# Substitutions in a nanobody directed at an HD-GYP domain protein

The target is an HD-GYP domain-containing protein from Chloroflexota, possibly a single domain of it. Its site combines helices and loops that present aromatic, aliphatic and charged side chains. All structures and binding effects described here are computed, and none has been tested by experiment.

Target sequence: MDTEFPATFDAMLANLTHALDGRDGSGANHGANVAELTVHLARALGIPESELIHYERGARLHDIGKVRVPETILLKPGSLTDQEFQIVRRHTTFGFEMLAPIELLRVAADIALAHHEHWDGSGYPRGLRGEAIPLPARVFAVVDVWDAVTSDRPYRGRWTRARAMEHIRALAGTQFDPKITRVFLEIIPDHFAME

Starting nanobody (VHH) sequence: QVQLQESGGGSVQAGGSLRLSCVASGSPLSKYVNDWYRQAPGKQRELVAGILIKGALTYGDFVKGRFTISRDNAKNTVYLQMDSLKPEDTAVYYCAAGLIGPSGVDGYYWGHGTQVTVSS

A model of the two together, with the target as the first chain:
């Protein structure tokens, strides 16, 4: 009973997140792509193998709170108003509320809540700064931006990998943890060379 | 919210030049990634040139040194100088401003586009 739940549970989560992919205009494989790269980065940072499943789950579930955000806002062509942005930002707190009651998903809840916090304290929802941001959320934040800019969107083509790397490098120390960013930039060429 | 207005499109013979302008209002362009995209009929929008947050310039591979992006912060305007134009450059050109903190929050503000037509 106790060892059966994690495997069945992860299969259910993968199916749910796959069904939710693309609700916000992201690609159909967004959850799987960010999960794979997040685990790769976490491993490169020295996170123990026994903990990587929590990073995988968090990456897959980071945007689950978007089920509570209206599609008319999520898929709106063009610019969001400030009020609409405030509604979208709530996906972080909605995701936390959905995941936090589930013990196996405590790390995922931290990622959902904090993945838009910025290293310099300019992020949301709490304005956490530096190491006050949970480590899994700091790791995922870099991957989230990478996937967003390297994926096609309904209204723009994807960036080149070189442009994405330069963009992420420029955000070290402001949006991103500078140490995590350095490791990410070291591993990303090898990650995609193996494809 | 930032609002964008392109100008400078038109028709030109192959080998000619055009300069596109994109004037922004409502917010300083320096807060954003500043891009030019283009879209030919039946194709996806593709990146032509961009200015990243800290000023780094990027160009699409097809540009091959023919185009130059620049920004004048005092006029809140981004430019695309297009030289040695080819018929393949015929497209609608769009100015775009991407929100700071591109964590995947989709904050690209788009202009209405300006037509560039290059005849043989």
């Amino acid at each position: 009973m106790d060892t059966e739940f994690p495997a069945t549970f992860d299969a259910m989560l993968a199916n749910l997140t796959h069904a939710l992919d693309g609700r916000d205009g992201s690609g159909a494989n967004h959850g799987a792509n960010v999960a794979e790269l997040t685990v790769h980065l976490a491993r490169a940072l020295g996170i123990p193998e026994s903990e990587l499943i929590h990073y995988e789950r968090g990456a897959r579930l980071h945007d689950i709170g978007k089920v509570r955000v209206p599609e008319t806002i999520l898929l709106k062509p063009g610019s969001l108003t400030d009020q609409e942005f405030q509604i979208v930002r709530r996906h972080t707190t909605f995701g936390f509320e959905m995941l936090a009651p589930i013990e196996l998903l405590r790390v995922a809840a931290d990622i959902a809540l904090a993945h838009h916090e910025h290293w310099d304290g300019s992020g949301y929802p709490r304005g956490l700064r530096g190491e006050a941001i949970p480590l899994p959320a700091r790791v995922f934040a870099v991957v989230d931006v990478w996937d967003a800019v390297t994926s096609d969107r309904p209204y723009r083509g994807r960036w080149t990998r070189a442009r994405a790397m330069e963009h992420i490098r420029a955000l070290a120390g402001t949006q991103f943890d500078p140490k995590i960013t350095r490791v990410f930039l070291e591993i990303i060429p090898d990650h995609f060379a193996m494809e | 919210q930032v609002q964008l207005q392109e100008s400078g499109g038109g028709s030109v013979q192959a080998g000619g030049s055009l300069r596109l302008s994109c004037v922004a209002s409502g917010s300083p362009l320096s807060k954003y990634v500043n891009d030019w995209y283009r879209q030919a009929p039946g194709k996806q929008r593709e990146l032509v040139a961009g200015i990243l947050i800290k000023g780094a310039l990027t160009y699409g591979d097809f540009v091959k040194g023919r185009f130059t992006i620049s920004r004048d912060n005092a006029k809140n305007t981004v430019y695309l100088q297009m030289d040695s134009l080819k018929p393949e450059d015929t497209a609608v050109y769009y100015c775009a401003a991407g929100l700071i903190g591109p964590s995947g929050v989709d904050g690209y503000y788009w202009g209405h586009g300006t037509q560039v037509t290059v005849s043989s």

Numbering is sequential along each chain and follows no antibody scheme. In the starting model, binder D35 forms a salt bridge with target R163, to which binder T58 hydrogen-bonds. Binder L52 lies against target W159, R163, E166 and H167, while binder Y37, Y108 and W110 flank target R156. Each variant is built on and compared with the incumbent, the best design so far.

## P102->S

With P102->S, the binder is predicted to bind the target more avidly. In CDR3, the proline grazes target V145, whereas the serine grazes H116 and Y124. Binder I100 gains packing with target H167, and binder V105 with target L80, suggesting that a less constrained loop settles more closely. This variant becomes the incumbent.

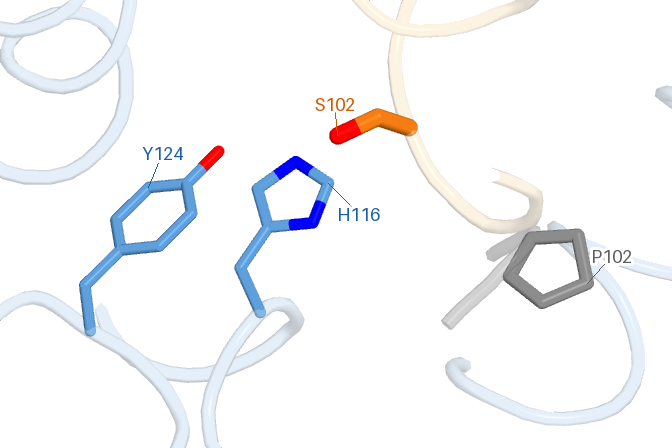
P102->S near target H116 and Y124 (blue), with the old side chain gray, the new one orange and the old binder overlaid on the new pose. Only one of the repeated predictions is pictured each time, with dashes for its possible hydrogen bonds; the discussion ignores those that don't recur across predictions.

## V33->F + D35->E + L52->R

Computed for V33->F + D35->E + L52->R: much weaker binding. These CDR1 and CDR2 positions originally cover the patch around target W159 and R163, and the variant cannot be placed reliably. Larger side chains may crowd this patch, but their effects are not separable here.

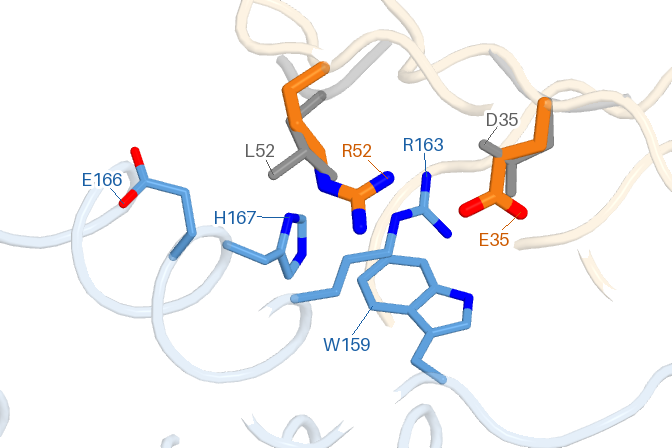
L52->R and D35->E overlaid on the earlier pose, with target W159, R163, E166 and H167.

## V105->L

For V105->L, the predicted outcome is essentially unchanged affinity. The longer CDR3 side chain keeps valine's contacts with target L80 and V88 and also reaches L74. This hydrophobic patch seems to accept either residue, and the incumbent stays.

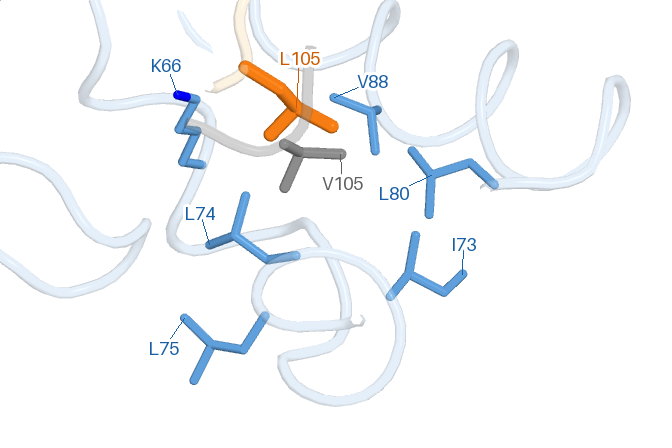
V105->L among target L74, L80 and V88.

## G50->A + L52->A + S102->K

With G50->A + L52->A + S102->K, the binder is expected to bind far less avidly. No dependable binding mode emerges. Alanine may forfeit the broad packing of binder L52, while lysine may fit poorly where binder S102 skims target H116 and Y124.

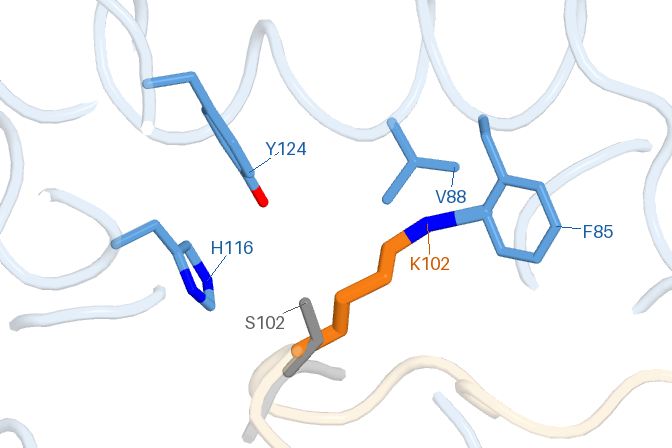
S102->K with target F85, V88, H116 and Y124.

## Y108->T

Computed for Y108->T: roughly unaltered binding. The CDR3 tyrosine rests against target R156, whereas threonine only brushes S79. New packing of binder S103 with target F85 may offset this loss and others at target R163 and H167. The substitution is not kept.

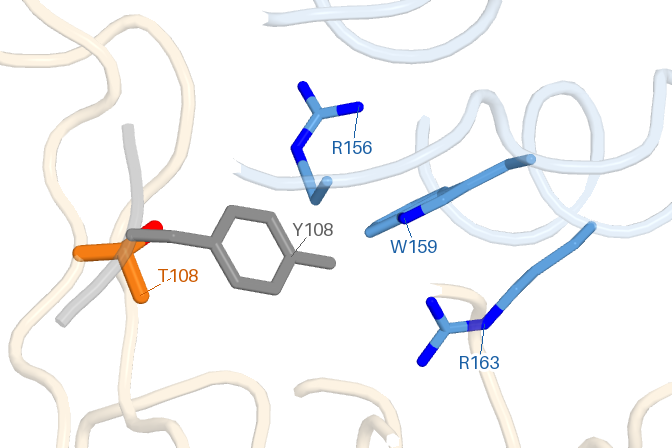
Y108->T with target R156, W159 and R163.

## D106->F + Y108->E + Y109->I

For D106->F + Y108->E + Y109->I, the prediction is a loss of affinity. Binder E108 gains a salt bridge with target R156, but CDR3 positions 106 and 109 give up packing with target F85 and S79, respectively. Binder L52 and I100 also lose contacts, and the new charge pair apparently cannot compensate.

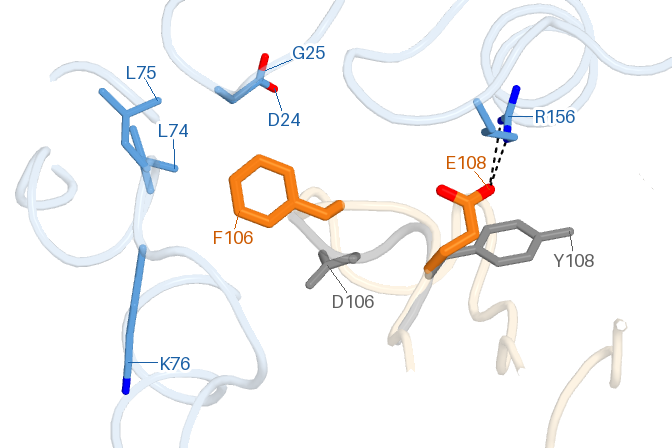
D106->F and Y108->E with target D24 and R156, the old binder overlaid on the new pose.

## G50->Y + D106->E

With G50->Y + D106->E, the binder is predicted to hold the target far less tightly. Binder Y50 meets target R163 and hydrogen-bonds to E166, and binder E106 trades target F85 for a salt bridge with R153. However, binder Y37, R45 and L52 lose their respective contacts with target R156, G157 and W159. The new interactions seem to displace more useful ones.

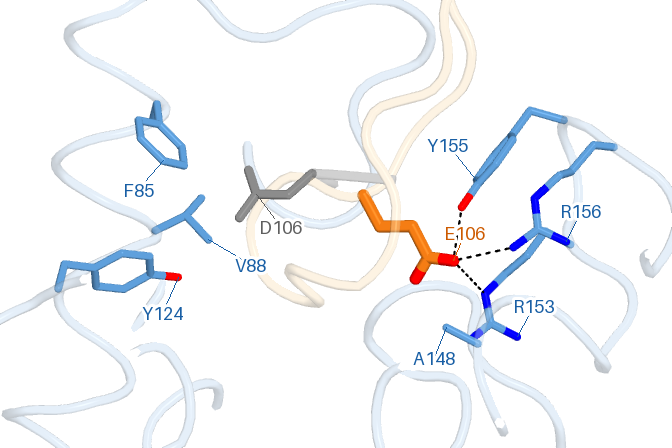
D106->E with target F85, R153 and Y155.

## D35->E + Y108->W

Computed for D35->E + Y108->W: much weaker binding. Both substitutions enlarge residues that meet target arginines, R163 and R156 respectively. The resulting complex is too uncertain for its contacts to explain the loss.

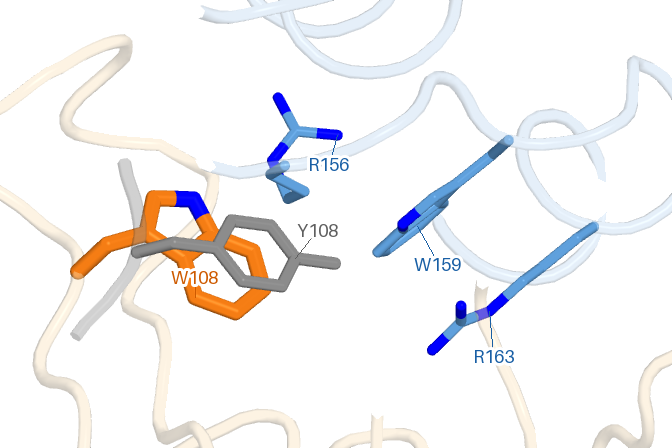
Y108->W with target R156, W159 and R163.

## G50->F + D106->F

For G50->F + D106->F, the predicted outcome is a large loss of affinity. Aromatic rings replace a glycine beside target R163 and an aspartate against target F85. Crowding is plausible, although no reliable placement is available to show it.

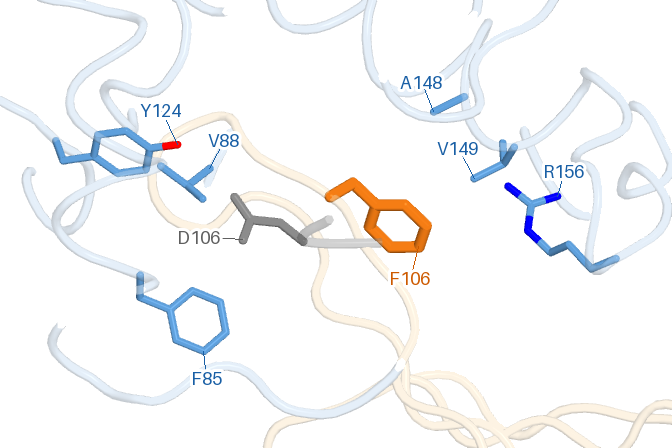
D106->F overlaid on the earlier pose, with target F85, V88 and Y124.

## A56->G + G104->A + Y109->E

With A56->G + G104->A + Y109->E, the binder is expected to bind much as before. Binder positions 56 and 104 make only glancing contacts either way, and E109 replaces tyrosine's packing against target S79 with a hydrogen bond. Framework contacts with target R156, G157 and R163 are lost at little apparent net cost. The incumbent stands.

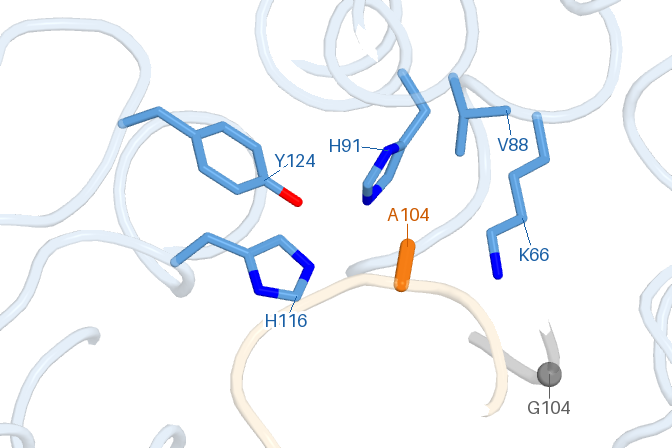
G104->A with target K66, V88, H91 and Y124, the old binder overlaid on the new pose.

## D35->E

Computed for D35->E alone: much weaker binding. The aspartate pairs with target R163, whereas the glutamate variant has no well-defined pose. Because the charge is conserved, this salt bridge probably depends on side-chain length. The substitution could also account for the earlier losses in variants containing it.

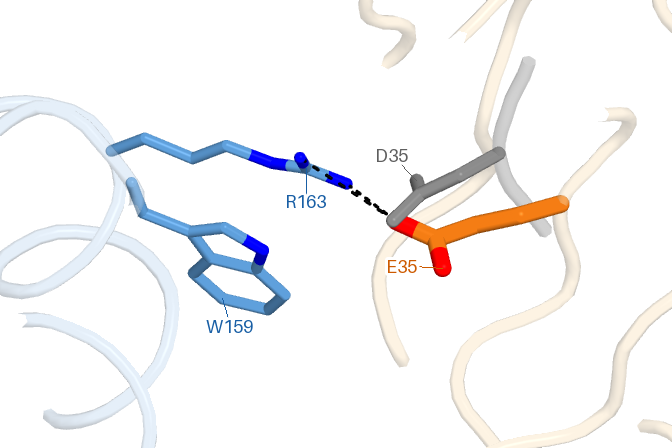
D35->E with target W159 and R163.

## D35->T + L52->Q + T58->L

For D35->T + L52->Q + T58->L, a large loss of affinity is predicted. All the original residues engage target R163. Threonine removes the partner charge, glutamine makes a packing residue polar, and leucine removes a hydroxyl. That may explain why the binder finds no reliable orientation.

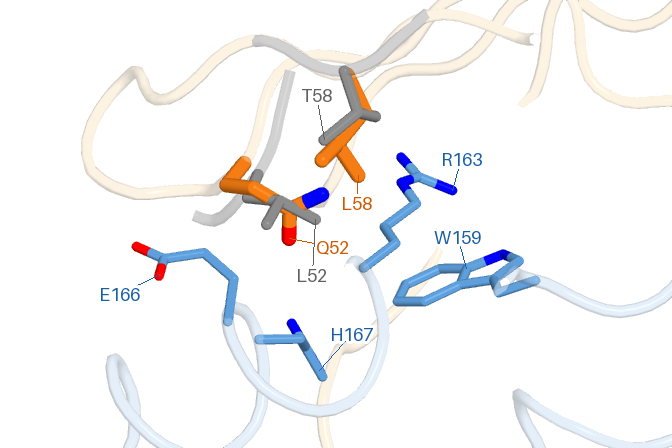
L52->Q and T58->L overlaid on the earlier pose, with target W159, R163, E166 and H167.

## I100->W + S102->G

With I100->W + S102->G, the binder is predicted to bind far more avidly. Tryptophan meets target V149, W159 and H167 as isoleucine does, but its broad ring probably fills the space better. Glycine only brushes target F85, while neighboring binder S103 gains a backbone hydrogen bond with target L80. Either substitution may contribute, and both enter the incumbent.

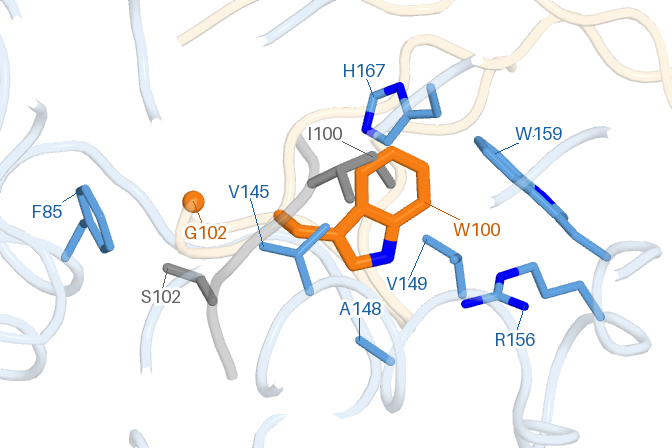
I100->W and S102->G with target F85, V149, W159 and H167.

## W100->L

Computed for W100->L: weaker binding. Leucine retains target V149 and W159 but no longer packs against H167, and binder S103 loses its hold on target L80. This isolated change supports a role for the large ring, perhaps also in positioning CDR3.

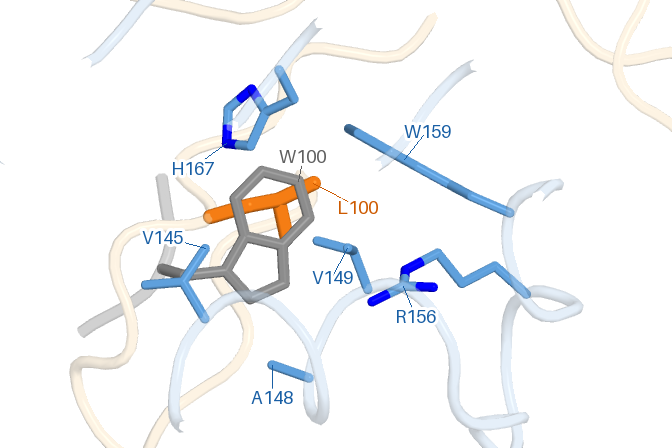
W100->L with target V149, W159 and H167.

## L52->Q + V105->T

For L52->Q + V105->T, the predicted outcome is a large loss of affinity. Glutamine exchanges leucine's broad packing for a hydrogen bond to the backbone of target R163, and binder T58 loses its bond to that residue. Threonine keeps valine's contact with target Y155 and hydrogen-bonds to the G78 backbone. Lost packing at binder position 52 is the likelier cause, though it is not isolated.

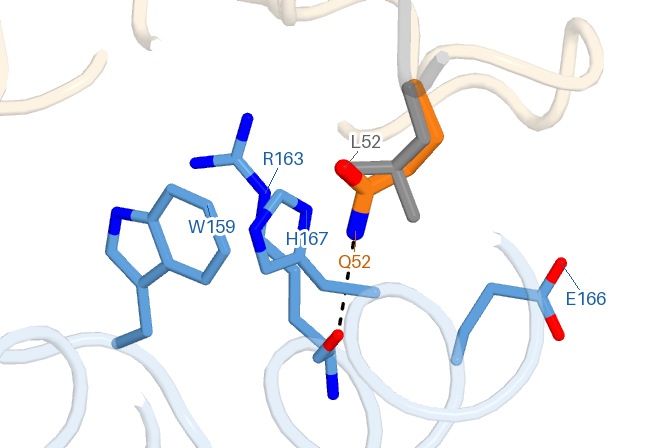
L52->Q with target W159, R163, E166 and H167.

## K54->G + G102->S + V105->L

With K54->G + G102->S + V105->L, the binder is expected to bind more avidly. The pose shifts, and binder position 105 moves from target G78 and Y155 to the hydrophobic L80 and V88. Binder G54 largely releases target A170, binder S102 sits lightly near target H116 and H118, and binder Q1 gains packing with target S79, L80 and F85. The benefit may come from this overall rearrangement. All three substitutions are carried forward.

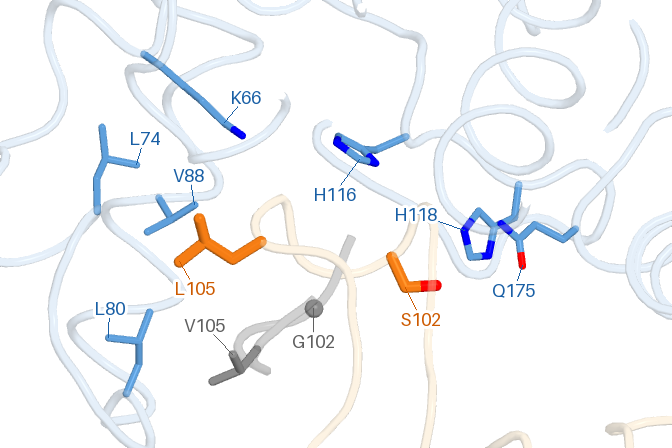
V105->L and G102->S with target L80, V88, H116 and H118, the old binder overlaid on the new pose.

## T58->S + W100->I + S102->Y

Computed for T58->S + W100->I + S102->Y: much weaker binding. Binder S58 preserves the interactions with target R163. Isoleucine, however, lacks tryptophan's packing with target V145, A148 and H167 and its backbone hydrogen bond to Q175. Tyrosine lies against target H118 and Q175, while binder G101 loses its bond to H118. Less bulk at position 100 and more at 102 may together unseat the loop.

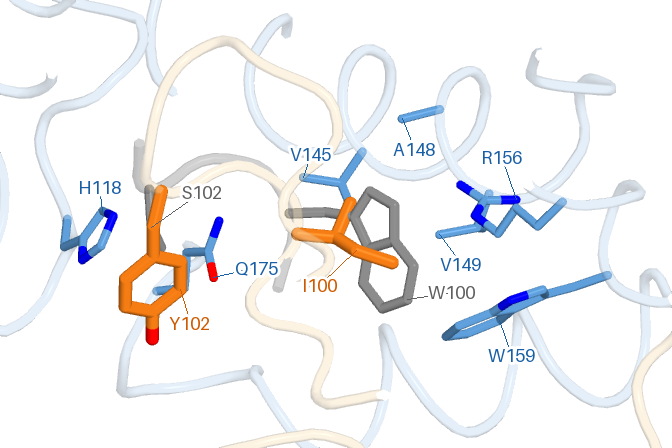
W100->I and S102->Y with target H118, V149, W159 and Q175.

## K54->G + I100->W + P102->S + V105->L

The best design overall carries these net substitutions. Its interface is modeled with confidence, and it is predicted to bind far more tightly than the starting nanobody.

Final sequence: QVQLQESGGGSVQAGGSLRLSCVASGSPLSKYVNDWYRQAPGKQRELVAGILIGGALTYGDFVKGRFTISRDNAKNTVYLQMDSLKPEDTAVYYCAAGLWGSSGLDGYYWGHGTQVTVSS

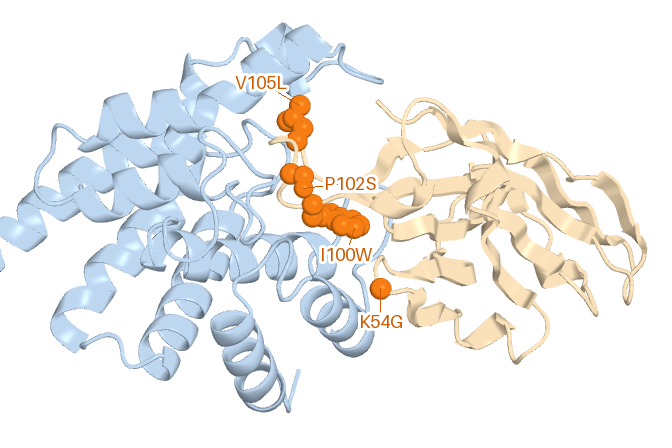
The final complex, with the target pale blue, the binder pale orange and side chains that differ from the start as orange spheres.

The predictions favor preserving the binder surface around target W159 and R163: a short acidic D35, a hydrophobic L52 and a hydroxyl at position 58. In CDR3, they favor tryptophan at 100 against target V145, A148, V149, W159 and H167, a small serine or glycine at 102, and an aliphatic residue at 105 near target L80 and V88. Binder positions 108 and 109 appear more tolerant.

They disfavor lengthening binder D35 or shrinking W100. Replacing L52 or D106, enlarging G50 and placing a long or bulky residue at 102 also accompany predicted losses, although these changes occur only alongside others. New polar contacts appear to be a poor trade when they cost the established packing around target W159 and R163.